Substitutions in a two-helix minibinder against a PEGA domain protein

The target is a PEGA domain-containing protein from Candidatus Bathyarchaeota: MINQDAKARIAGQIIDEKGVPVGGVMITCDGEENRTLFDGSYKFDDLEPGPHIIEIALEGYGIQRREIEAREGGESTLDFHLEPEAGDAKIYGYVLDKVTGEPARTGGSLYMYRLTSNRSISFDPETGYFEVVHLPPGTYTLWTSVLGYEDEKKTVVVEEGDERRTDFLIRKAEIEPPLG

The starting binder has 67 residues: NKYEYTLKILEAIRNRFLFQLKVIKEAVEEQGGSYKKLYEEYKEEYPNMEKFYKENKKKALEELKKQ

This is the structural model for those sequences.
């Protein structure tokens, strides 16, 4: 008799508050580490049947810990829907062309990040306005990624209840002419 | 529309991955070897992410044309 059928599997997906799968998230099963793939999926194979502790920790989202009973010879699905930690600080500002002072209308985003924990931030195409609200105190790095423009990175420190203005005056990137 | 939403999510997945790679690469340059393992993991996954993106984008666009 081969005892491989006695082993269990746990798998699932991690999705953020905007419905986007979150890759690169550290996840553990009874302390054994893995990371989610780019599509937010994870798995733990060859588990003993019985209870297991699944824990994820992503900076800005807190620690989530769940217990799940793994069945002999089966797969148990455990999905996580992340919600950012909440506070009362705000970062806001405008993304504008450095030369014209007008909004950059070519499309793009800001990213607010801490290494692998990042959130995209939209700005209003008519005004360049962006905001991120309900932030806990901390140090935040924002980085523009706007088509046709050089990236600009700024680090902002916010305290409890701060409303911190941070504008981005971005330069158009040098673009080689298309082959004519 | 389900397929338009799918396309939006695909772009978000790819953009998030590329941005994470950019940040991790900078962390290796600034802080060295403690981030090299993470950087290599992302580099190994890059072709899989691109294949996933291209295949699913093609499928979603084809389905959108039927509507």
């Amino acid at each position: 008799m081969i005892n491989q059928d006695a082993k269990a599997r746990i798998a699932g997906q991690i999705i953020d508050e905007k419905g986007v799968p979150v890759g690169g998230v550290m996840i553990t099963c009874d302390g054994e580490e893995n990371r989610t793939l780019f599509d937010g999926s994870y798995k733990f194979d060859d588990l003993e049947p019985g209870p297991h502790i699944i824990e994820i920790a992503l900076e800005g989202y807190g620690i989530q810990r769940r217990e799940i009973e793994a069945r002999e010879g089966g797969e148990s699905t455990l999905d996580f829907h992340l919600e950012p930690e909440a506070g009362d600080a705000k970062i806001y500002g405008y993304v504008l062309d450095k030369v014209t002072g007008e909004p950059a209308r070519t499309g793009g985003s800001l990213y607010m990040y801490r290494l692998t924990s990042n959130r995209s931030i939209s700005f209003d195409p008519e005004t360049g306005y962006f905001e991120v609200v309900h932030l806990p105190p901390g140090t935040y790095t924002l980085w523009t990624s706007v088509l046709g423009y050089e990236d600009e990175k700024k680090t902002v420190v916010v305290e409890e209840g701060d409303e911190r203005r941070t504008d981005f005056l971005i330069r158009k990137a040098e673009i080689e002419p298309p082959l004519g | 529309n389900k397929y338009e939403y799918t396309l939006k999510i695909l772009e978000a997945i790819r953009n998030r991955f590329l941005f994470q790679l950019k940040v991790i690469k900078e962390a290796v340059e600034e802080q060295g070897g403690s981030y090299k393992k993470l950087y290599e993991e992302y580099k190994e996954e890059y072709p899989n992410m691109e294949k996933f993106y291209k295949e699913n984008k093609k499928k979603a666009l084809e389905e959108l044309k039927k509507q």

The site on the target includes a loop from D16 to G23, the nearby R35, L37 and F38, and a surface formed by Y111, Y113, L115, T116, N118 and W143, with D151 and K153 alongside. All structures and binding effects here are computed, not measured. Each design is compared with the parent sequence, meaning the best binder so far. Substitutions are always in the binder.

Q: The first design changes F to L at position 17 and F to Y at position 52. Both phenylalanines pack against the target's F38. Is predicted binding stronger or weaker?

A: Weaker. The binder's Y52 still meets the target's F38, but L17 only grazes it. Lost ring packing may be the cause, though either substitution could contribute.

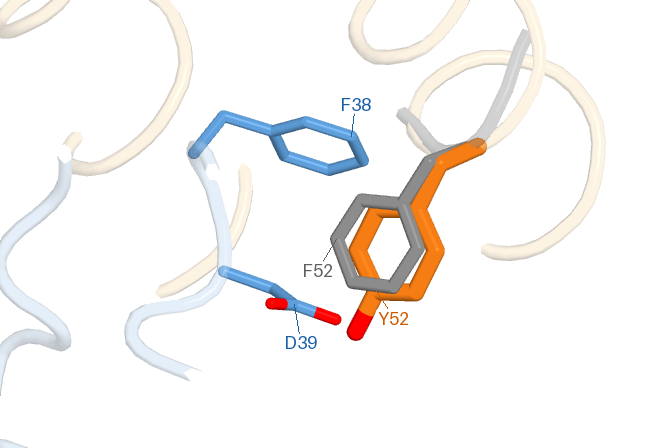
F to Y at position 52 beside the target's F38 and D39, with the old side chain gray, the new one orange and target residues blue. These views use one predicted model apiece and draw its polar contacts as dashes; only those that persist from model to model count as bonds in the text.

Q: The binder's I9, in the first helix, brushes the target's G19, V20 and P21. Is I to F at position 9 likely to harm binding?

A: Yes, it is predicted to be very harmful. The binder no longer has a reliable modelled placement. A rigid ring may be too bulky beside this loop.

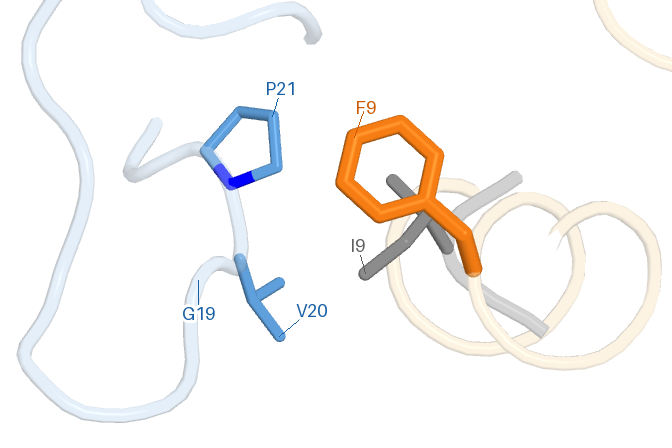
I to F at position 9, near the target's G19, V20 and P21.

Q: The binder's K22 lies against the target's W143 and forms a salt bridge with its D151. Should I expect K to Y at position 22 to leave binding intact, or change it?

A: Expect a large change for the worse, with no dependable bound arrangement. Lysine offers a flexible chain for the tryptophan and a positive tip for the aspartate, a combination tyrosine probably cannot replace.

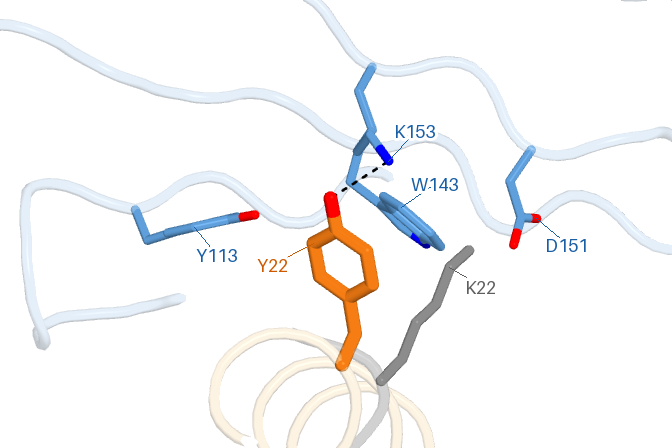
K to Y at position 22, with the target's Y113, W143, D151 and K153.

Q: In the second helix, the binder's Y35 rests on the target's L115, and the binder's M49 on the target's F38. Assess whether Y to L at position 35 with M to Q at position 49 damages binding.

A: It does; predicted binding suffers badly, and the binder's placement becomes uncertain. A smaller side chain at one hydrophobic contact and a polar one at the other could each be responsible.

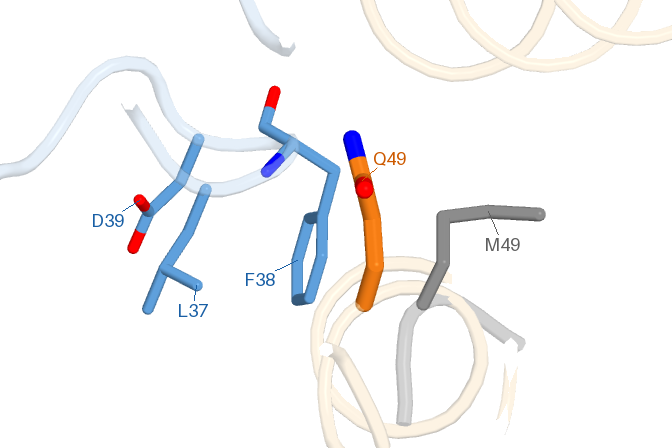
M to Q at position 49, laid onto the parent's pose near the target's L37, F38 and D39.

Q: A design combines I to Q at position 9, lightly touching the target's G19 to P21, with M to Y at position 49, packed on the target's F38. Does it retain, exceed or fall short of the parent's predicted binding?

A: It falls short. The binder's Q9 hydrogen-bonds to the backbone of the target's G19, and Y49 keeps the packing on F38. These contacts do not explain the decline.

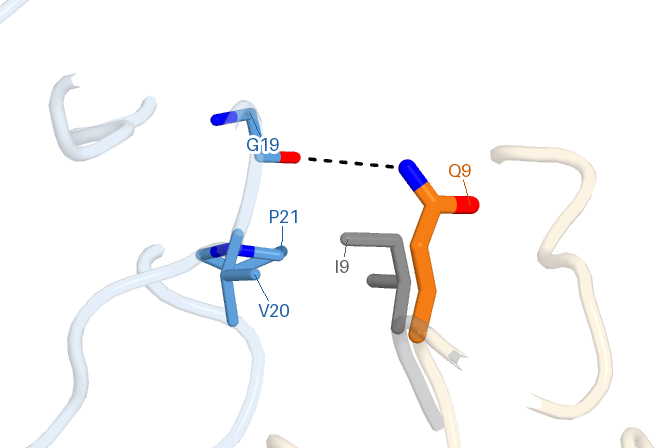
I to Q at position 9, beside the target's G19, V20 and P21.

Q: The binder's F17 meets the target's F38, while the binder's F19 sits among the target's Y111, Y113, N118 and W143. Is the predicted effect on affinity of F to L at position 17 with F to V at position 19 positive, negative or null?

A: Strongly negative. The binder's L17 makes no lasting contact, and V19 reaches only the target's Y111 and N118. Leucine at 17 also appears in the milder loss of the first design, which suggests, without proving, that valine is too small for this aromatic cluster.

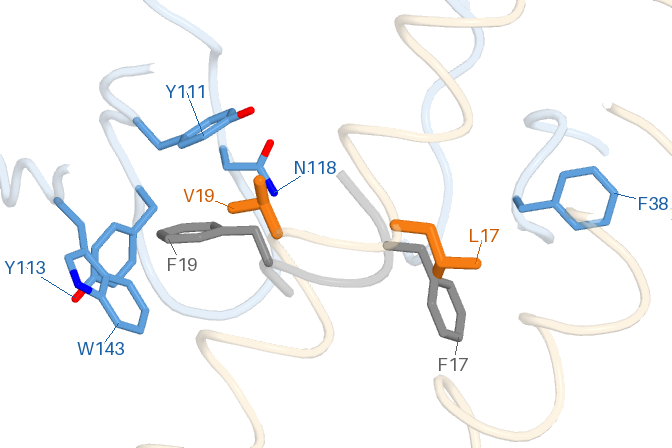
F to V at position 19 and F to L at position 17, with the target's F38, Y111, Y113, N118 and W143.

Q: The binder's L38 packs against the target's R35 and L115. With L to Y at position 38, is predicted binding stronger or weaker?

A: Much weaker. No convincing complex emerges, perhaps because a space suited to compact, nonpolar leucine cannot take a long ring with a polar tip.

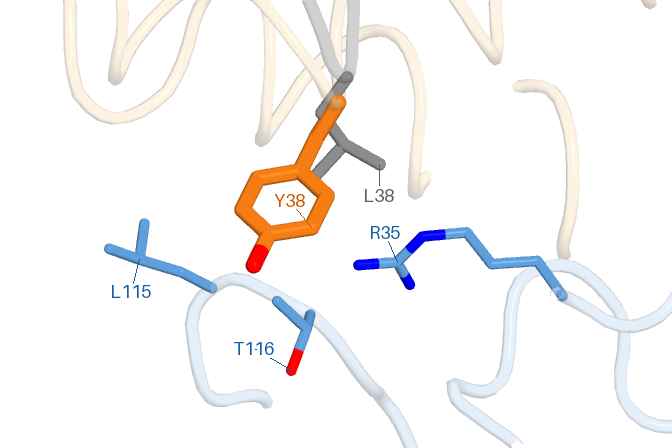
L to Y at position 38, near the target's R35, L115 and T116.

Q: The binder's K22 contacts the target's W143 and D151, and the binder's I24 contacts the target's L115 and T116. Is K to V at position 22 with I to S at position 24 likely to be harmful?

A: Yes, severely so in the prediction, which leaves the binding mode unresolved. Valine cannot make the salt bridge and serine offers little hydrophobic surface, so either could account for it.

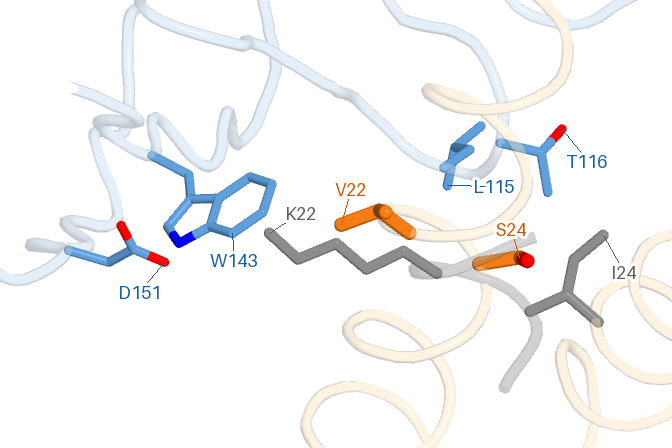
K to V at position 22 and I to S at position 24, with the target's L115, T116, W143 and D151.

Q: The binder's E45 skims the target's L37 and F38, and the binder's M49 packs on that same F38. Should I expect E to H at position 45 with M to D at position 49 to preserve binding, or change it?

A: Expect it to become far worse. The binder finds no trustworthy position on the target. A carboxylate against a phenyl ring is plausibly costly, though the histidine may share the blame.

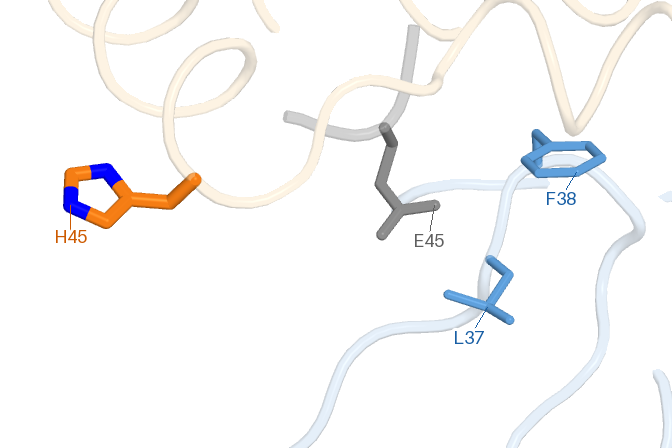
E to H at position 45, laid onto the parent's pose beside the target's L37 and F38.

Q: Assess whether K to R at position 22 with Y to R at position 35 damages binding. The lysine contacts the target's W143 and D151, and the tyrosine its L115.

A: It does; predicted binding drops sharply. Both arginines keep those contacts, but the binder's Q20 loses its hydrogen bonds to the backbone of the target's G23 and T116, and the binder's I24 leaves T116. The pair may shift the first helix slightly out of place.

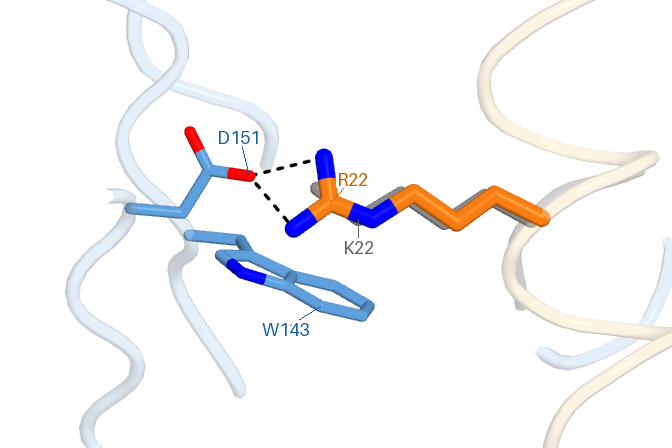
K to R at position 22, beside the target's W143 and D151.

Q: The binder's I13 packs on the target's P21 and F38. The binder's R16 forms a salt bridge with the target's D16 and a hydrogen bond to the backbone of its P21. Does I to K at position 13 with R to W at position 16 retain, exceed or fall short of the parent's predicted binding?

A: It falls far short, and no bound position is well supported. The pair puts a charge into a nonpolar contact and removes a charge from a salt bridge, both plausible causes.

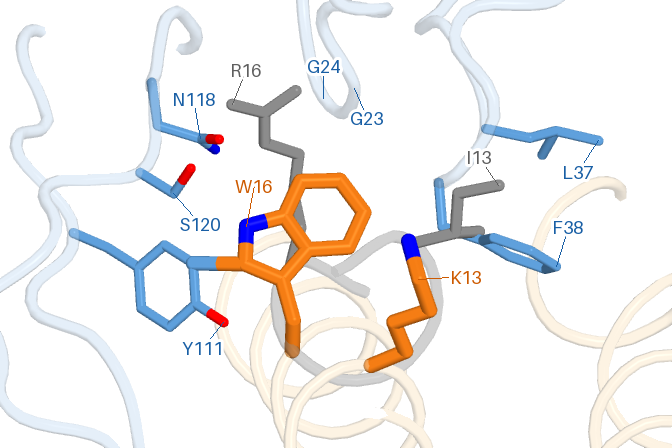
R to W at position 16 and I to K at position 13, with target residues including G23, F38, Y111 and N118.

Q: The binder's F52 packs on the target's F38, while the binder's K54 has no regular partner on the target. Is the predicted effect of F to W at position 52 with K to E at position 54 positive, negative or null?

A: Positive, and this design becomes the parent sequence. The binder's W52 stays on the target's F38, E54 remains out of contact, and the binder's R16 gains a hydrogen bond to the target's N118. The broader ring may cover F38 better, but neither substitution is tested alone.

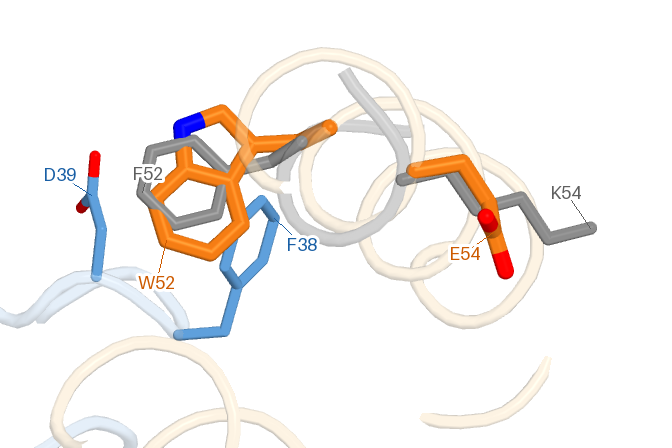
F to W at position 52 and K to E at position 54, with the target's F38 and D39.

Q: The binder's K36, in the second helix, makes no persistent contact with the target. With K to L at position 36, is predicted binding stronger or weaker?

A: Much weaker. Leucine makes no contact either, yet the binder's R16 loses the target's N118, and the binder's Q20 trades the backbone of the target's G23 and T116 for N118 and the L115 backbone. The effect seems indirect, perhaps through how the helices sit.

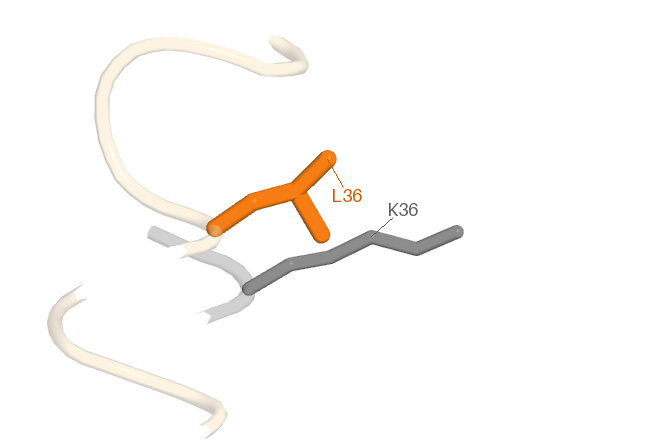
K to L at position 36, with no target residue close enough to draw.

Q: The binder's N48 just reaches the target's F38. Is N to I at position 48 likely to harm binding?

A: No, it is predicted to help, and it joins the parent sequence. Isoleucine itself only skims F38. However, the binder's E45 gains a salt bridge with the target's R35 and packs on its L37, and the binder's Y42 also meets R35. The nonpolar side chain may help seat the second helix.

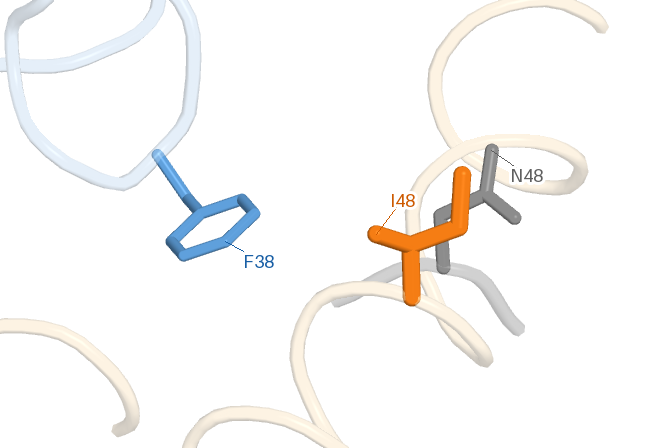
N to I at position 48, near the target's F38.

Q: In this parent, the binder's L38 only lightly touches the target's R35, L115 and T116. Should I expect L to E at position 38 to leave binding intact, or change it?

A: Expect a steep decline. Glutamate hydrogen-bonds to the target's T116, but the binder's A12 leaves the target's V20, and the binder's R16 abandons the target's D16 and P21 for G23 and Y111. As with tyrosine here, a longer, more polar side chain may disturb the fit.

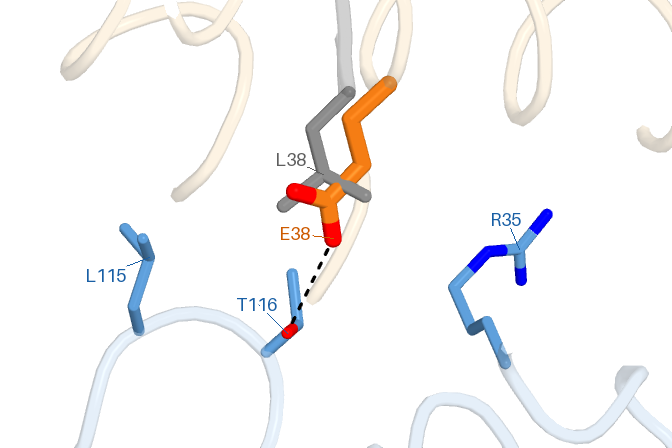
L to E at position 38, with the target's R35, L115 and T116.

Q: Neither T6 nor K57 of the binder holds a contact with the target. Assess whether T to K at position 6 with K to R at position 57 damages binding.

A: It does; predicted binding suffers. Both positions stay clear of the target, though the binder's R16 loses its hydrogen bond to the backbone of the target's P21. The contacts do not reveal why.

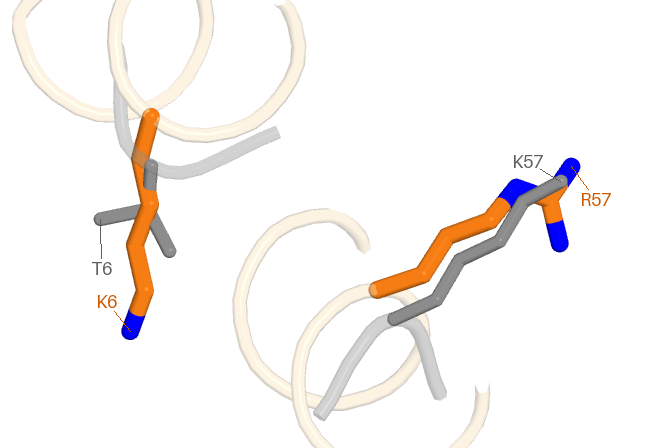
T to K at position 6 and K to R at position 57, with no target residue near enough to show.

Q: The binder's F19 nestles against the target's Y111, Y113, N118 and W143. Does F to M at position 19 retain, exceed or fall short of the parent's predicted binding?

A: It falls short. Methionine keeps the target's Y111 and W143 but misses Y113 and N118. A flexible chain probably fills this space less completely than a flat ring.

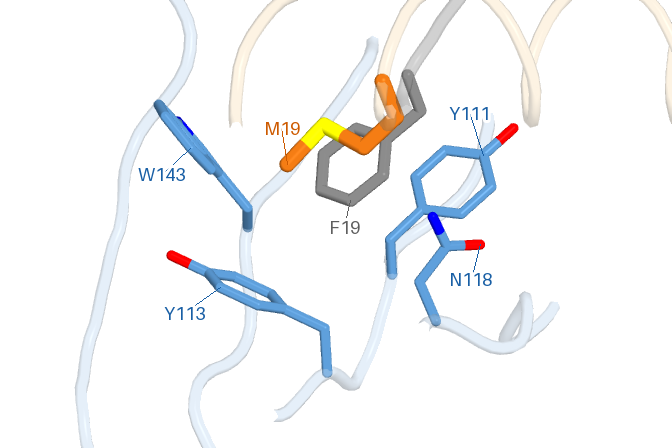
F to M at position 19, among the target's Y111, Y113, N118 and W143.

Q: A design pairs F to Y at position 19, in that same cluster, with Y to F at position 42, which packs on the target's R35 and T116. Is the predicted effect on affinity positive, negative or null?

A: Strongly negative. The binder's F42 keeps its partners, while Y19 holds the target's Y113 and W143 but loses Y111 and N118. The added hydroxyl may displace the ring, although removing the one at 42 could also matter.

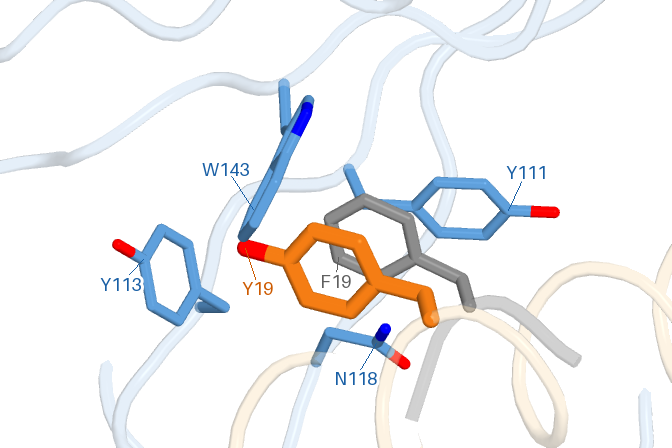
F to Y at position 19, with the target's Y111, Y113, N118 and W143.

The best design overall carries N to I at position 48, F to W at position 52 and K to E at position 54. It is predicted to bind far better than the starting binder, with a confidently modelled interface: NKYEYTLKILEAIRNRFLFQLKVIKEAVEEQGGSYKKLYEEYKEEYPIMEKWYEENKKKALEELKKQ

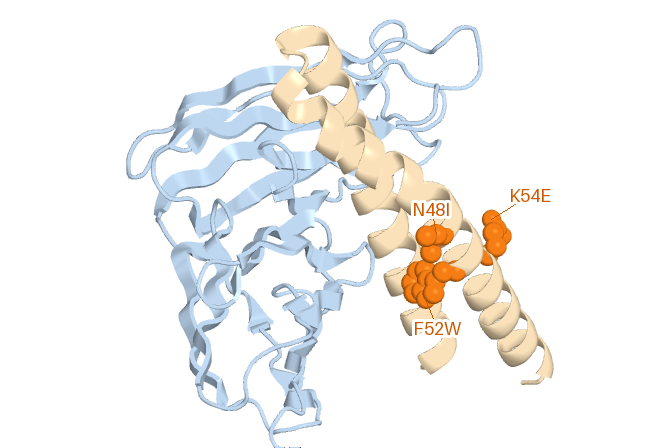
The final complex, with the target pale blue, the binder pale orange and the side chains that differ from the start as orange spheres.

The predictions favor a binder that covers two hydrophobic regions of this target. Around the target's F38, they favor I13, F17, M49 and W52 in the binder, with isoleucine nearby at 48. In the cluster of the target's Y111, Y113 and W143, they favor phenylalanine at binder position 19, supported by V23. The binder's I24 and Y35 cover the target's T116 and L115, and its I9 and A12 rest on the target's V20.

Polar contacts frame these regions. The binder's R16 pairs with the target's D16, K22 with D151, E26 with K153, and E41 and E45 with R35, while the binder's Q20 hydrogen-bonds to the target's backbone. Some of these residues, including Q20, E26 and E41, are never varied, so their roles rest on the modelled structure alone.

The predictions argue against phenylalanine at binder position 9, methionine at 19, tyrosine at 22, leucine at 36, and tyrosine or glutamate at 38. Less certainly, since the evidence comes from paired substitutions, they discourage smaller side chains at 17, 19 and 24 and charges at 13 and 49. They favor preserving the fit of both helices, which a new hydrogen bond does not guarantee and which even residues away from the interface appear able to upset.